Mutations in a nanobody designed against a Microcella Activator of Hsp90 ATPase 1 family protein

Target, the Microcella protein or possibly one domain of it: MGPQSSLTDMTDVSPSGFRSVRDIAATPERVWEVLTTPSAFATWFGTDDASIDQRDTVMFELAGAEANGCSLTLSQTGGGLDADGYAQAAAGWAGFVDVIERLAAG

Starting nanobody (VHH), numbered sequentially along the chain: QVQLVESGGGLVQAGGSLRLSCAASGFTEDILAMRWYRQAPGKEREWVAAITVEDGSTYYADSVKGRFTISRDNAKNTVYLQMNSLKPEDTAVYYCNVFVKSGGKMLGSYWGQGTQVTVSA

The predicted pose of the binder on its target:
């Protein structure tokens, strides 16, 4: 009897990248505001991701979801790592998404 | 092909100065911010300074405020880090980071390969 997992949160990993989806209880507009706040992306955003290969692209995509929520898709692609490396990168980025989610709630 | 090339590192005595450069080329996206990070042996990579492209705002980690200045040359897509009053604790590999956007929904980042700064007592 394990903890209940989110049905909408998922991470797909391949030799060429990873793709994670997180549901956030804030509108896409609010999440975008957090992502584009100069102080946020100037300081904490991406600071702990030591696994990013210099050739890879990291992207955030936002879509509206039920209850005025947001589906945030985060991907890192380019094939500069391998599948194990992308799994580690996805885990590192999860911490940044936790911060985004916390800020968007406030 | 996107490239970030850091330069200007070296060996310097405590109290001295160095100026780092990061030349960004090959971008088709809009550059949103340019940042400096550093990593000392046995430590996690830490953020040092940033400058935003749209409004030119600058940001600094507390450990470097008043000693380091970030600036950029918009025409060359080059960011600089002027490091004054250097301390042995500033010894690290310094990395350039560039955040870009394409359209209103996507952000991405690229990293340079780093330049070594060594500050002797």
């Amino acid at each position: 009897m394990g903890p209940q997992s989110s049905l909408t949160d998922m991470t797909d990993v391949s030799p060429s990248g990873f793709r994670s989806v997180r549901d956030i209880a804030a509108t896409p507009e609010r999440v975008w505001e957090v992502l584009t706040t100069p102080s946020a992306f100037a300081t904490w955003f991406g600071t702990d991701d030591a696994s990013i290969d210099q050739r890879d692209t990291v992207m955030f995509e936002l879509a509206g979801a039920e209850a005025n929520g947001c589906s945030l898709t985060l991907s890192q692609t380019g094939g500069g790592l391998d599948a194990d490396g992308y799994a580690q990168a996805a885990a590192g980025w999860a911490g940044f998404v936790d911060v985004i989610e916390r800020l968007a709630a406030g | 092909q996107v490239q970030l090339v850091e330069s200007g590192g070296g060996l310097v005595q405590a109290g001295g100065s160095l100026r780092l450069s990061c030349a960004a080329s090959g971008f088709t996206e809009d550059i949103l911010a340019m940042r400096w990070y550093r990593q000392a042996p046995g430590k996690e990579r830490e953020w040092v300074a940033a400058i935003t492209v749209e409004d030119g705002s600058t940001y600094y980690a507390d450990s470097v405020k008043g000693r380091f200045t970030i600036s950029r040359d918009n025409a060359k897509n080059t960011v600089y880090l002027q490091m004054n009053s250097l301390k042995p604790e500033d010894t690290a590999v310094y990395y350039c980071n560039v955040f870009v956007k394409s359209g209103g929904k996507m952000l991405g980042s690229y990293w340079g390969q780093g330049t070594q700064v060594t500050v002797s007592a």

All structures and binding effects described here are computed predictions, not measurements.

Trial 1. Introduced together into the binder, L to T at position 32 (CDR1) and F to M at position 99 (CDR3) are a predicted setback for binding. Neither the mutant nor the starting design settles into a reliable pose, so contacts offer no explanation. The starting design remains the incumbent, the best so far and the parent of the next trial.

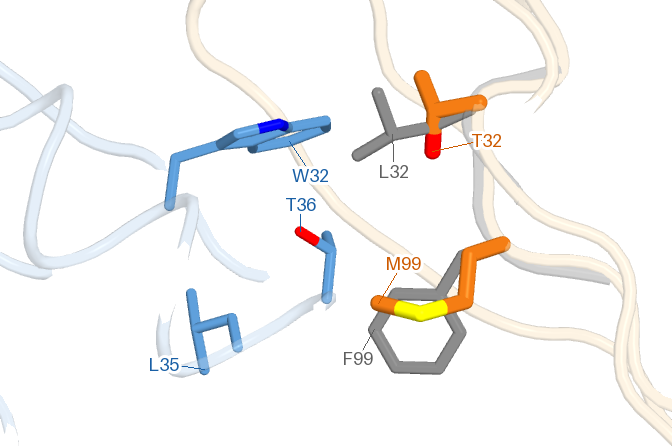
Mutations L32T and F99M near target W32, L35 and T36, with the old binder overlaid on the new pose; old side chains are gray, new ones orange and target residues blue. These views use one predicted model apiece and draw its polar contacts as dashes; the text goes by what most predictions agree on, which may be fewer bonds.

Trial 2. The mutation L to P at CDR3 position 107 sends predicted affinity down. Proline restricts the backbone and removes an amide hydrogen, either of which could matter, but placement on the target is uncertain before and after.

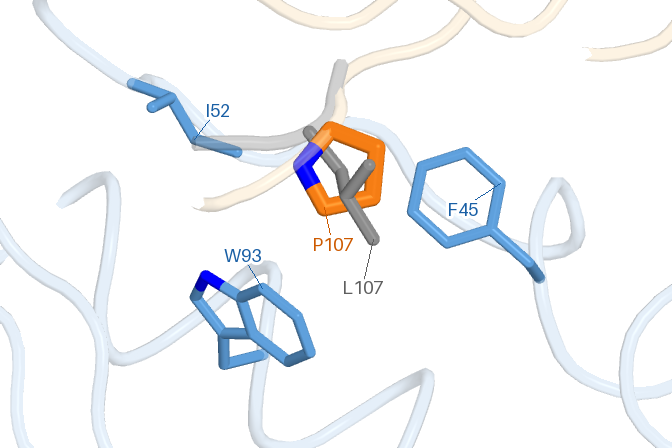
L107P near target F45, I52 and W93, with the old binder overlaid on the new pose.

Trial 3. For L to Y at position 107, the computed verdict is worsened binding. Tyrosine replaces a branched aliphatic side chain with a larger ring bearing a hydroxyl. No dependable pose shows what it meets.

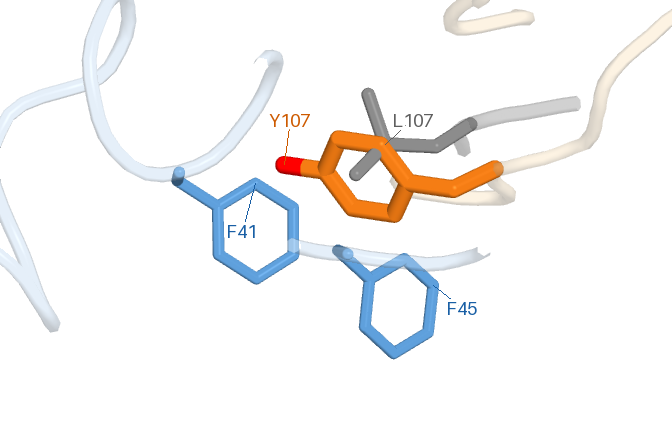
L107Y near target F41 and F45, with the old binder overlaid on the new pose.

Trial 4. Following L to F at position 107, predicted affinity decreases relative to the incumbent. The binding mode is still unresolved, but since phenylalanine lacks the hydroxyl, the ring itself may be what suits this position poorly.

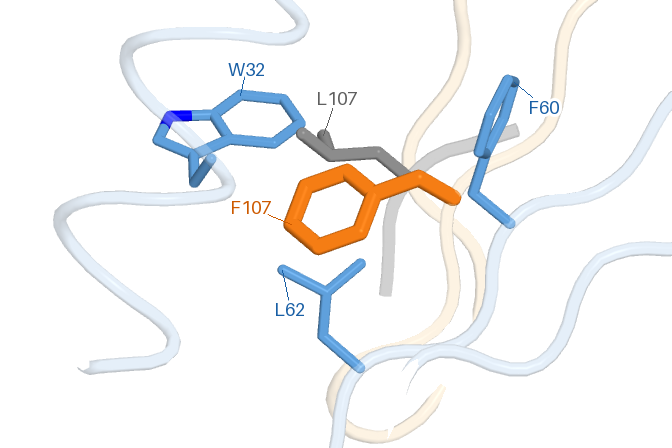
L107F near target W32, F60 and L62, with the old binder overlaid on the new pose.

Trial 5. Against the incumbent, A to V at CDR1 position 33 is predicted to be about equivalent. The slightly larger hydrophobic side chain yields no definite pose, and alanine stays.

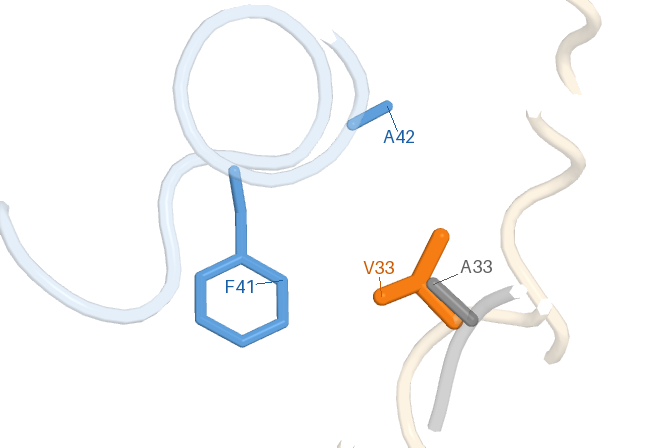
A33V near target F41 and A42.

Trial 6. Introduced into the binder, R to W at CDR1 position 35 is a neutral change for predicted binding. Trading a positive charge for a broad aromatic surface leaves the placement just as uncertain, and arginine stays.

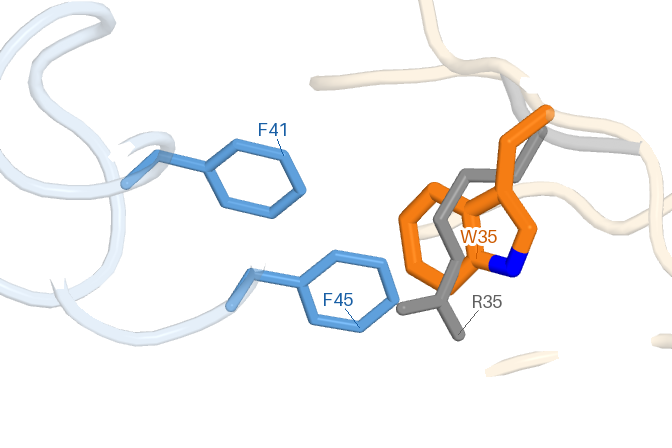
R35W near target F41 and F45, with the old binder overlaid on the new pose.

Trial 7. The mutation L to M at position 107 leaves predicted affinity roughly flat and is not kept. No contacts can be assigned. Methionine is hydrophobic, flexible and close to leucine in size, which may be why it is tolerated where proline and the aromatics are not.

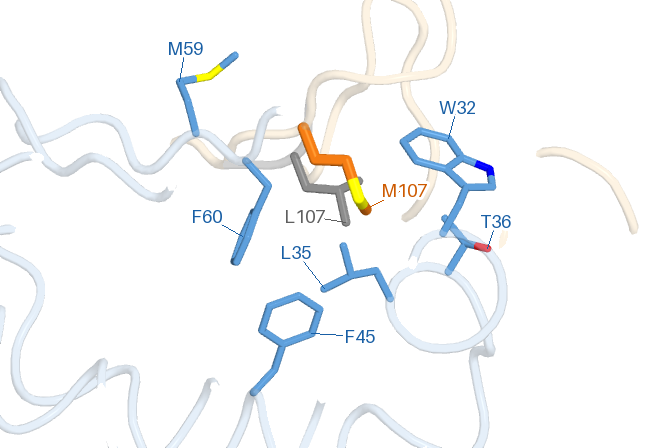
L107M near target W32, L35, T36, F45, M59 and F60.

Trial 8. For K to F at position 105 with L to Y at position 107, both in CDR3, the computed verdict is worsened binding. The pose remains ambiguous. Y107 is already unfavorable alone, so little can be said about F105.

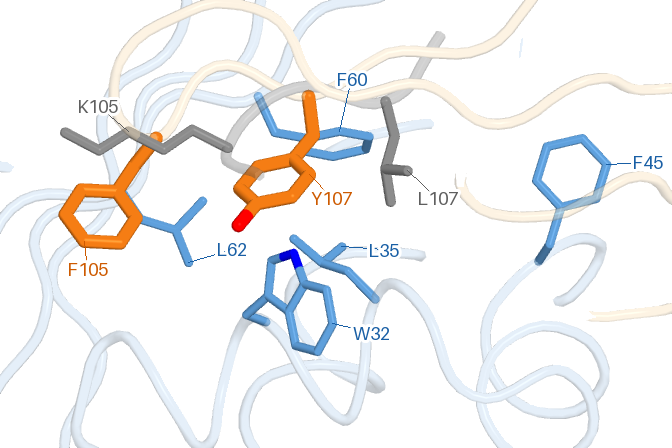
K105F and L107Y near target W32, L35, F45, F60 and L62.

Trial 9. Following M to T at position 106 and S to L at position 109, both in CDR3, predicted affinity increases, and this mutant becomes the incumbent. A well-defined pose now appears. Binder L109 packs against target F45, V58, F60 and W93, and its backbone hydrogen-bonds to that of V58, on a target strand. Binder T106 only grazes target W32, M59, F60 and E61. Leucine plausibly supplies a hydrophobic anchor that serine could not, although neither mutation is tested alone.

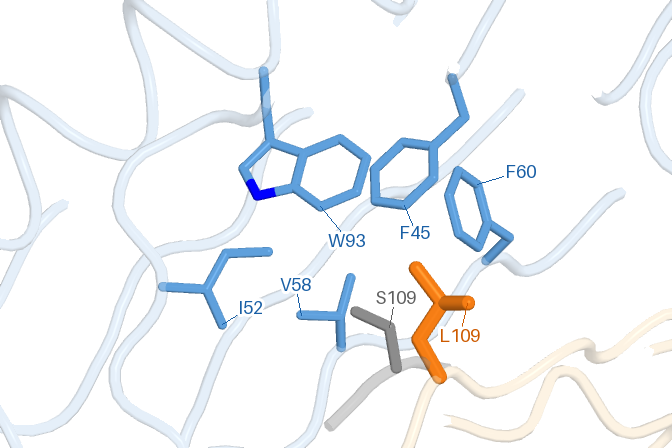
S109L near target F45, I52, V58, F60 and W93.

Trial 10. Against the new incumbent, Y to W at CDR3 position 110 gives weaker predicted binding. Both rings rest on target T57. Elsewhere, binder R45 gains packing with target I52, while binder Y37 and Y95 lose target D49 and Q54, respectively. The larger ring may shift how the framework sits without finding a new partner of its own.

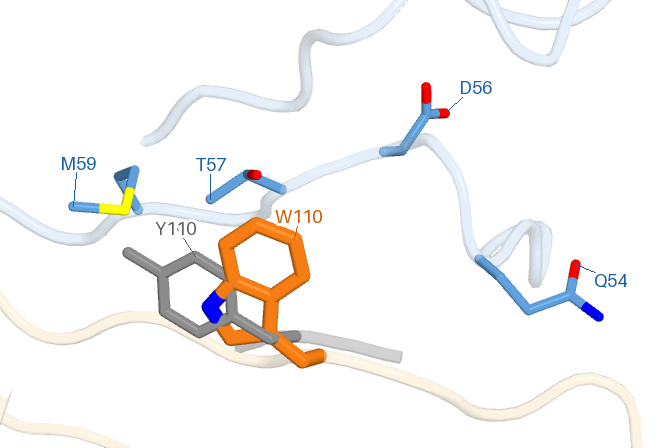
Y110W near target Q54, D56, T57 and M59.

Trial 11. Introduced together, L to F at position 107 and G to I at position 108 are a predicted setback for binding. In the incumbent, binder L107 nestles against target W32, L35, T36 and F60 and forms a backbone hydrogen bond with F60, while G108 lightly touches target V58 and M59. The mutant has no reliable pose. Added bulk may disrupt this pairing with the target strand, but the share due to I108 is unknown.

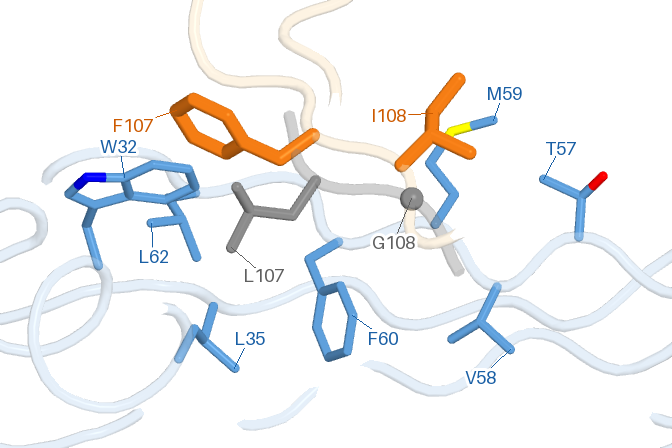
L107F and G108I near target W32, L35, T57, V58, M59, F60 and L62.

Trial 12. The CDR3 mutations K to Y at position 101 and L to N at position 107 send predicted affinity sharply down. Binder K101 and L107 both lie against target W32 in the incumbent, and the mutant loses the defined pose. Polar asparagine seems a poor match for the largely hydrophobic surroundings of L107, though Y101 may also contribute.

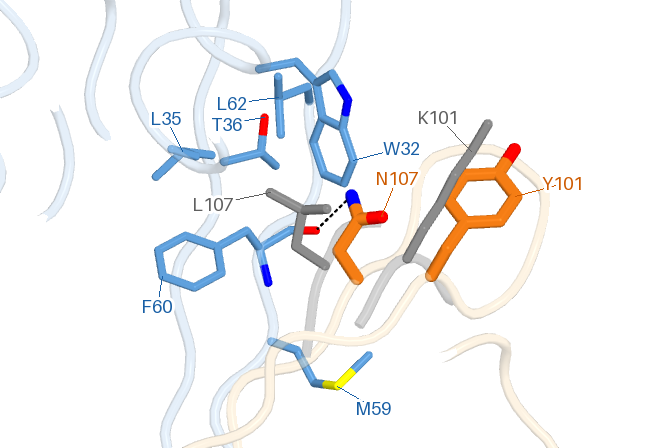
K101Y and L107N near target W32, L35, T36, M59, F60 and L62.

Trial 13. For L to Q at position 107, the computed verdict is greatly worsened binding. This single mutation is enough to leave the pose unresolved. Glutamine resembles the previously tolerated methionine in size, which suggests that the problem is placing a polar amide among target W32, L35 and F60.

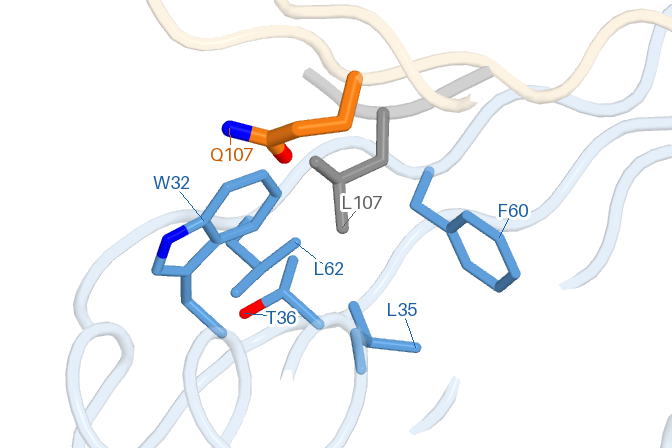
L107Q near target W32, L35, T36, F60 and L62.

Trial 14. Following S to P at position 102 and Y to S at position 110, both in CDR3, predicted affinity decreases. Binder S102 has no persistent target contact in the incumbent, whereas Y110 covers target T57. The mutant cannot be placed with confidence. Loss of the ring, a loop constrained by proline, or both could be responsible.

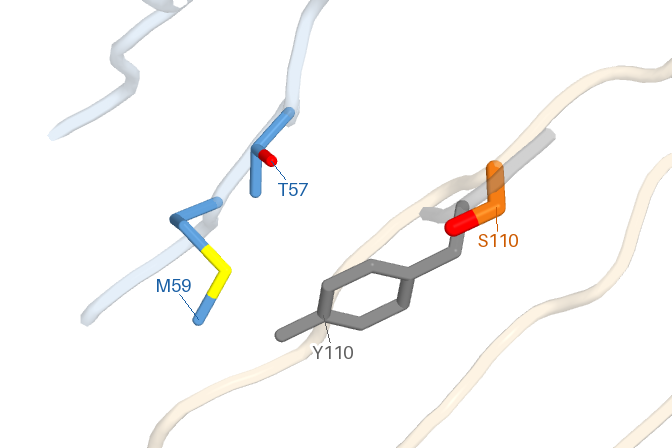
Y110S near target T57 and M59.

Trial 15. Against the incumbent, Y to S at CDR2 position 59 is about equivalent in predicted binding and is not kept. Tyrosine packs against target P38, whereas serine makes no lasting contact. That packing therefore appears to contribute little.

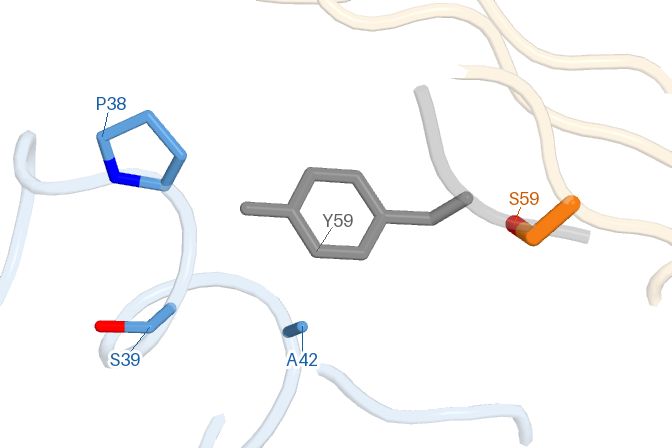
Y59S near target P38, S39 and A42.

Trial 16. Introduced into the binder, A to I at CDR1 position 33 is a predicted improvement for binding and gives a new incumbent. Alanine only brushes target F41, while isoleucine packs against the helical residues T36, P38 and F41. Binder W111 also gains target F45, as binder R35 loses F45 and Y37 loses target D49. The longer hydrophobic side chain probably fills space that alanine leaves empty. Valine's neutral result came in a parent without a settled pose, so it does not show that the extra carbon is essential.

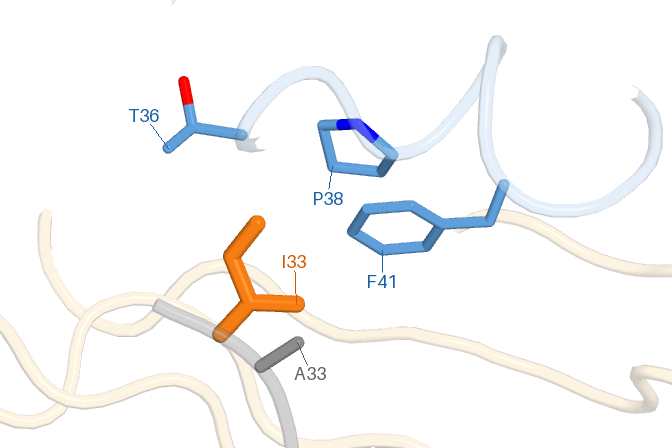
A33I near target T36, P38 and F41.

Trial 17. The mutations K to I at position 105 and L to K at position 109 send predicted affinity sharply down. In the incumbent, binder K105 and L109 form backbone hydrogen bonds with target L62 and V58, respectively, and L109 packs among target F45, V58 and W93. No reliable pose survives. Burying a charge in that hydrophobic site is a likely cause, although the two mutations are not separated.

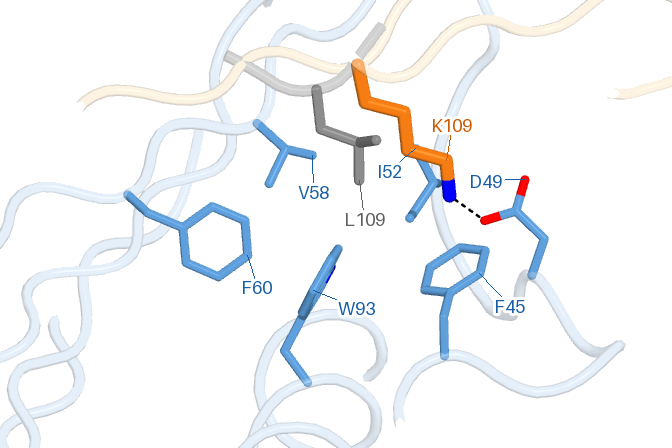
L109K near target F45, D49, I52, V58, F60 and W93.

Trial 18. For F to E at CDR3 position 99, the computed verdict is greatly improved binding, and the mutant becomes the incumbent. Phenylalanine packs against target F41 and W44, whereas glutamate only skims target L35, T36 and F41. Binder L109 gains target F41 and gives up W93. The contacts of glutamate do not explain so large a gain. Removing the ring may let CDR3 seat differently, but methionine also removes it and fares worse in trial 1, albeit alongside L32T and in a different parent.

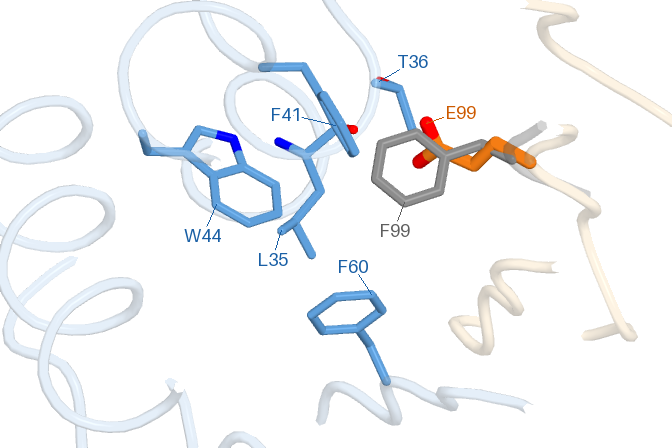
F99E near target L35, T36, F41, W44 and F60.

Trial 19. Following T to Y at position 106, predicted affinity decreases greatly relative to the incumbent. Threonine makes only glancing contact with target W32, M59, F60 and E61. Tyrosine both packs against and hydrogen-bonds to E61, and binder E99 gains packing with target T36. These added contacts do not account for the loss, and they show that a new hydrogen bond need not mean a better design.

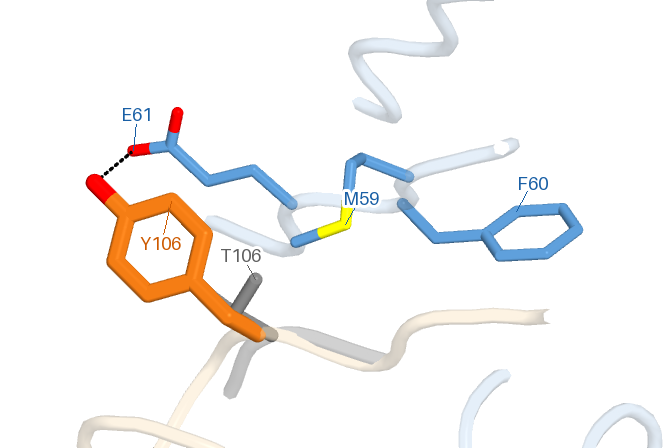
T106Y near target M59, F60 and E61.

The best design overall is that of trial 18. It carries A33I, F99E, M106T and S109L, has a confidently modelled interface, and is predicted to bind far better than the starting nanobody.

Final sequence: QVQLVESGGGLVQAGGSLRLSCAASGFTEDILIMRWYRQAPGKEREWVAAITVEDGSTYYADSVKGRFTISRDNAKNTVYLQMNSLKPEDTAVYYCNVEVKSGGKTLGLYWGQGTQVTVSA

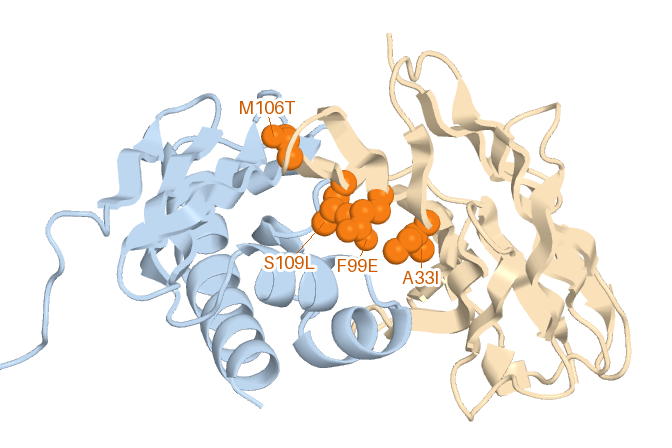
The final complex, with the target in pale blue, the binder in pale orange and side chains that differ from the start as orange spheres.

For this target, the predictions favor a CDR3 that runs along the exposed strand, with backbone hydrogen bonds from binder K105, L107 and L109 to target L62, F60 and V58, respectively. Two aliphatic side chains appear to anchor it: L107 against target W32, L35, T36 and F60, and L109 against target F41, V58 and F60. Tyrosine is preferred at binder position 110, over target T57, and isoleucine at position 33, against target T36 and P38. Glutamate is favored over phenylalanine at position 99 and threonine over tyrosine at 106, although both touch the target only lightly.

The binder framework extends the modelled interface, with Y37 on target F45, E44 hydrogen-bonded to target T47, R45 on target I52, W47 on target A42, and W111 on target F45, I52 and Q54. None of these positions is varied, so their preferences are unknown. Binder Y59, on target P38, appears dispensable.

The predictions disfavor proline, aromatic rings and polar amides at binder position 107, tyrosine at 106 and tryptophan at 110. They also argue against lysine at 109 and serine at 110, though these appear only in double mutants.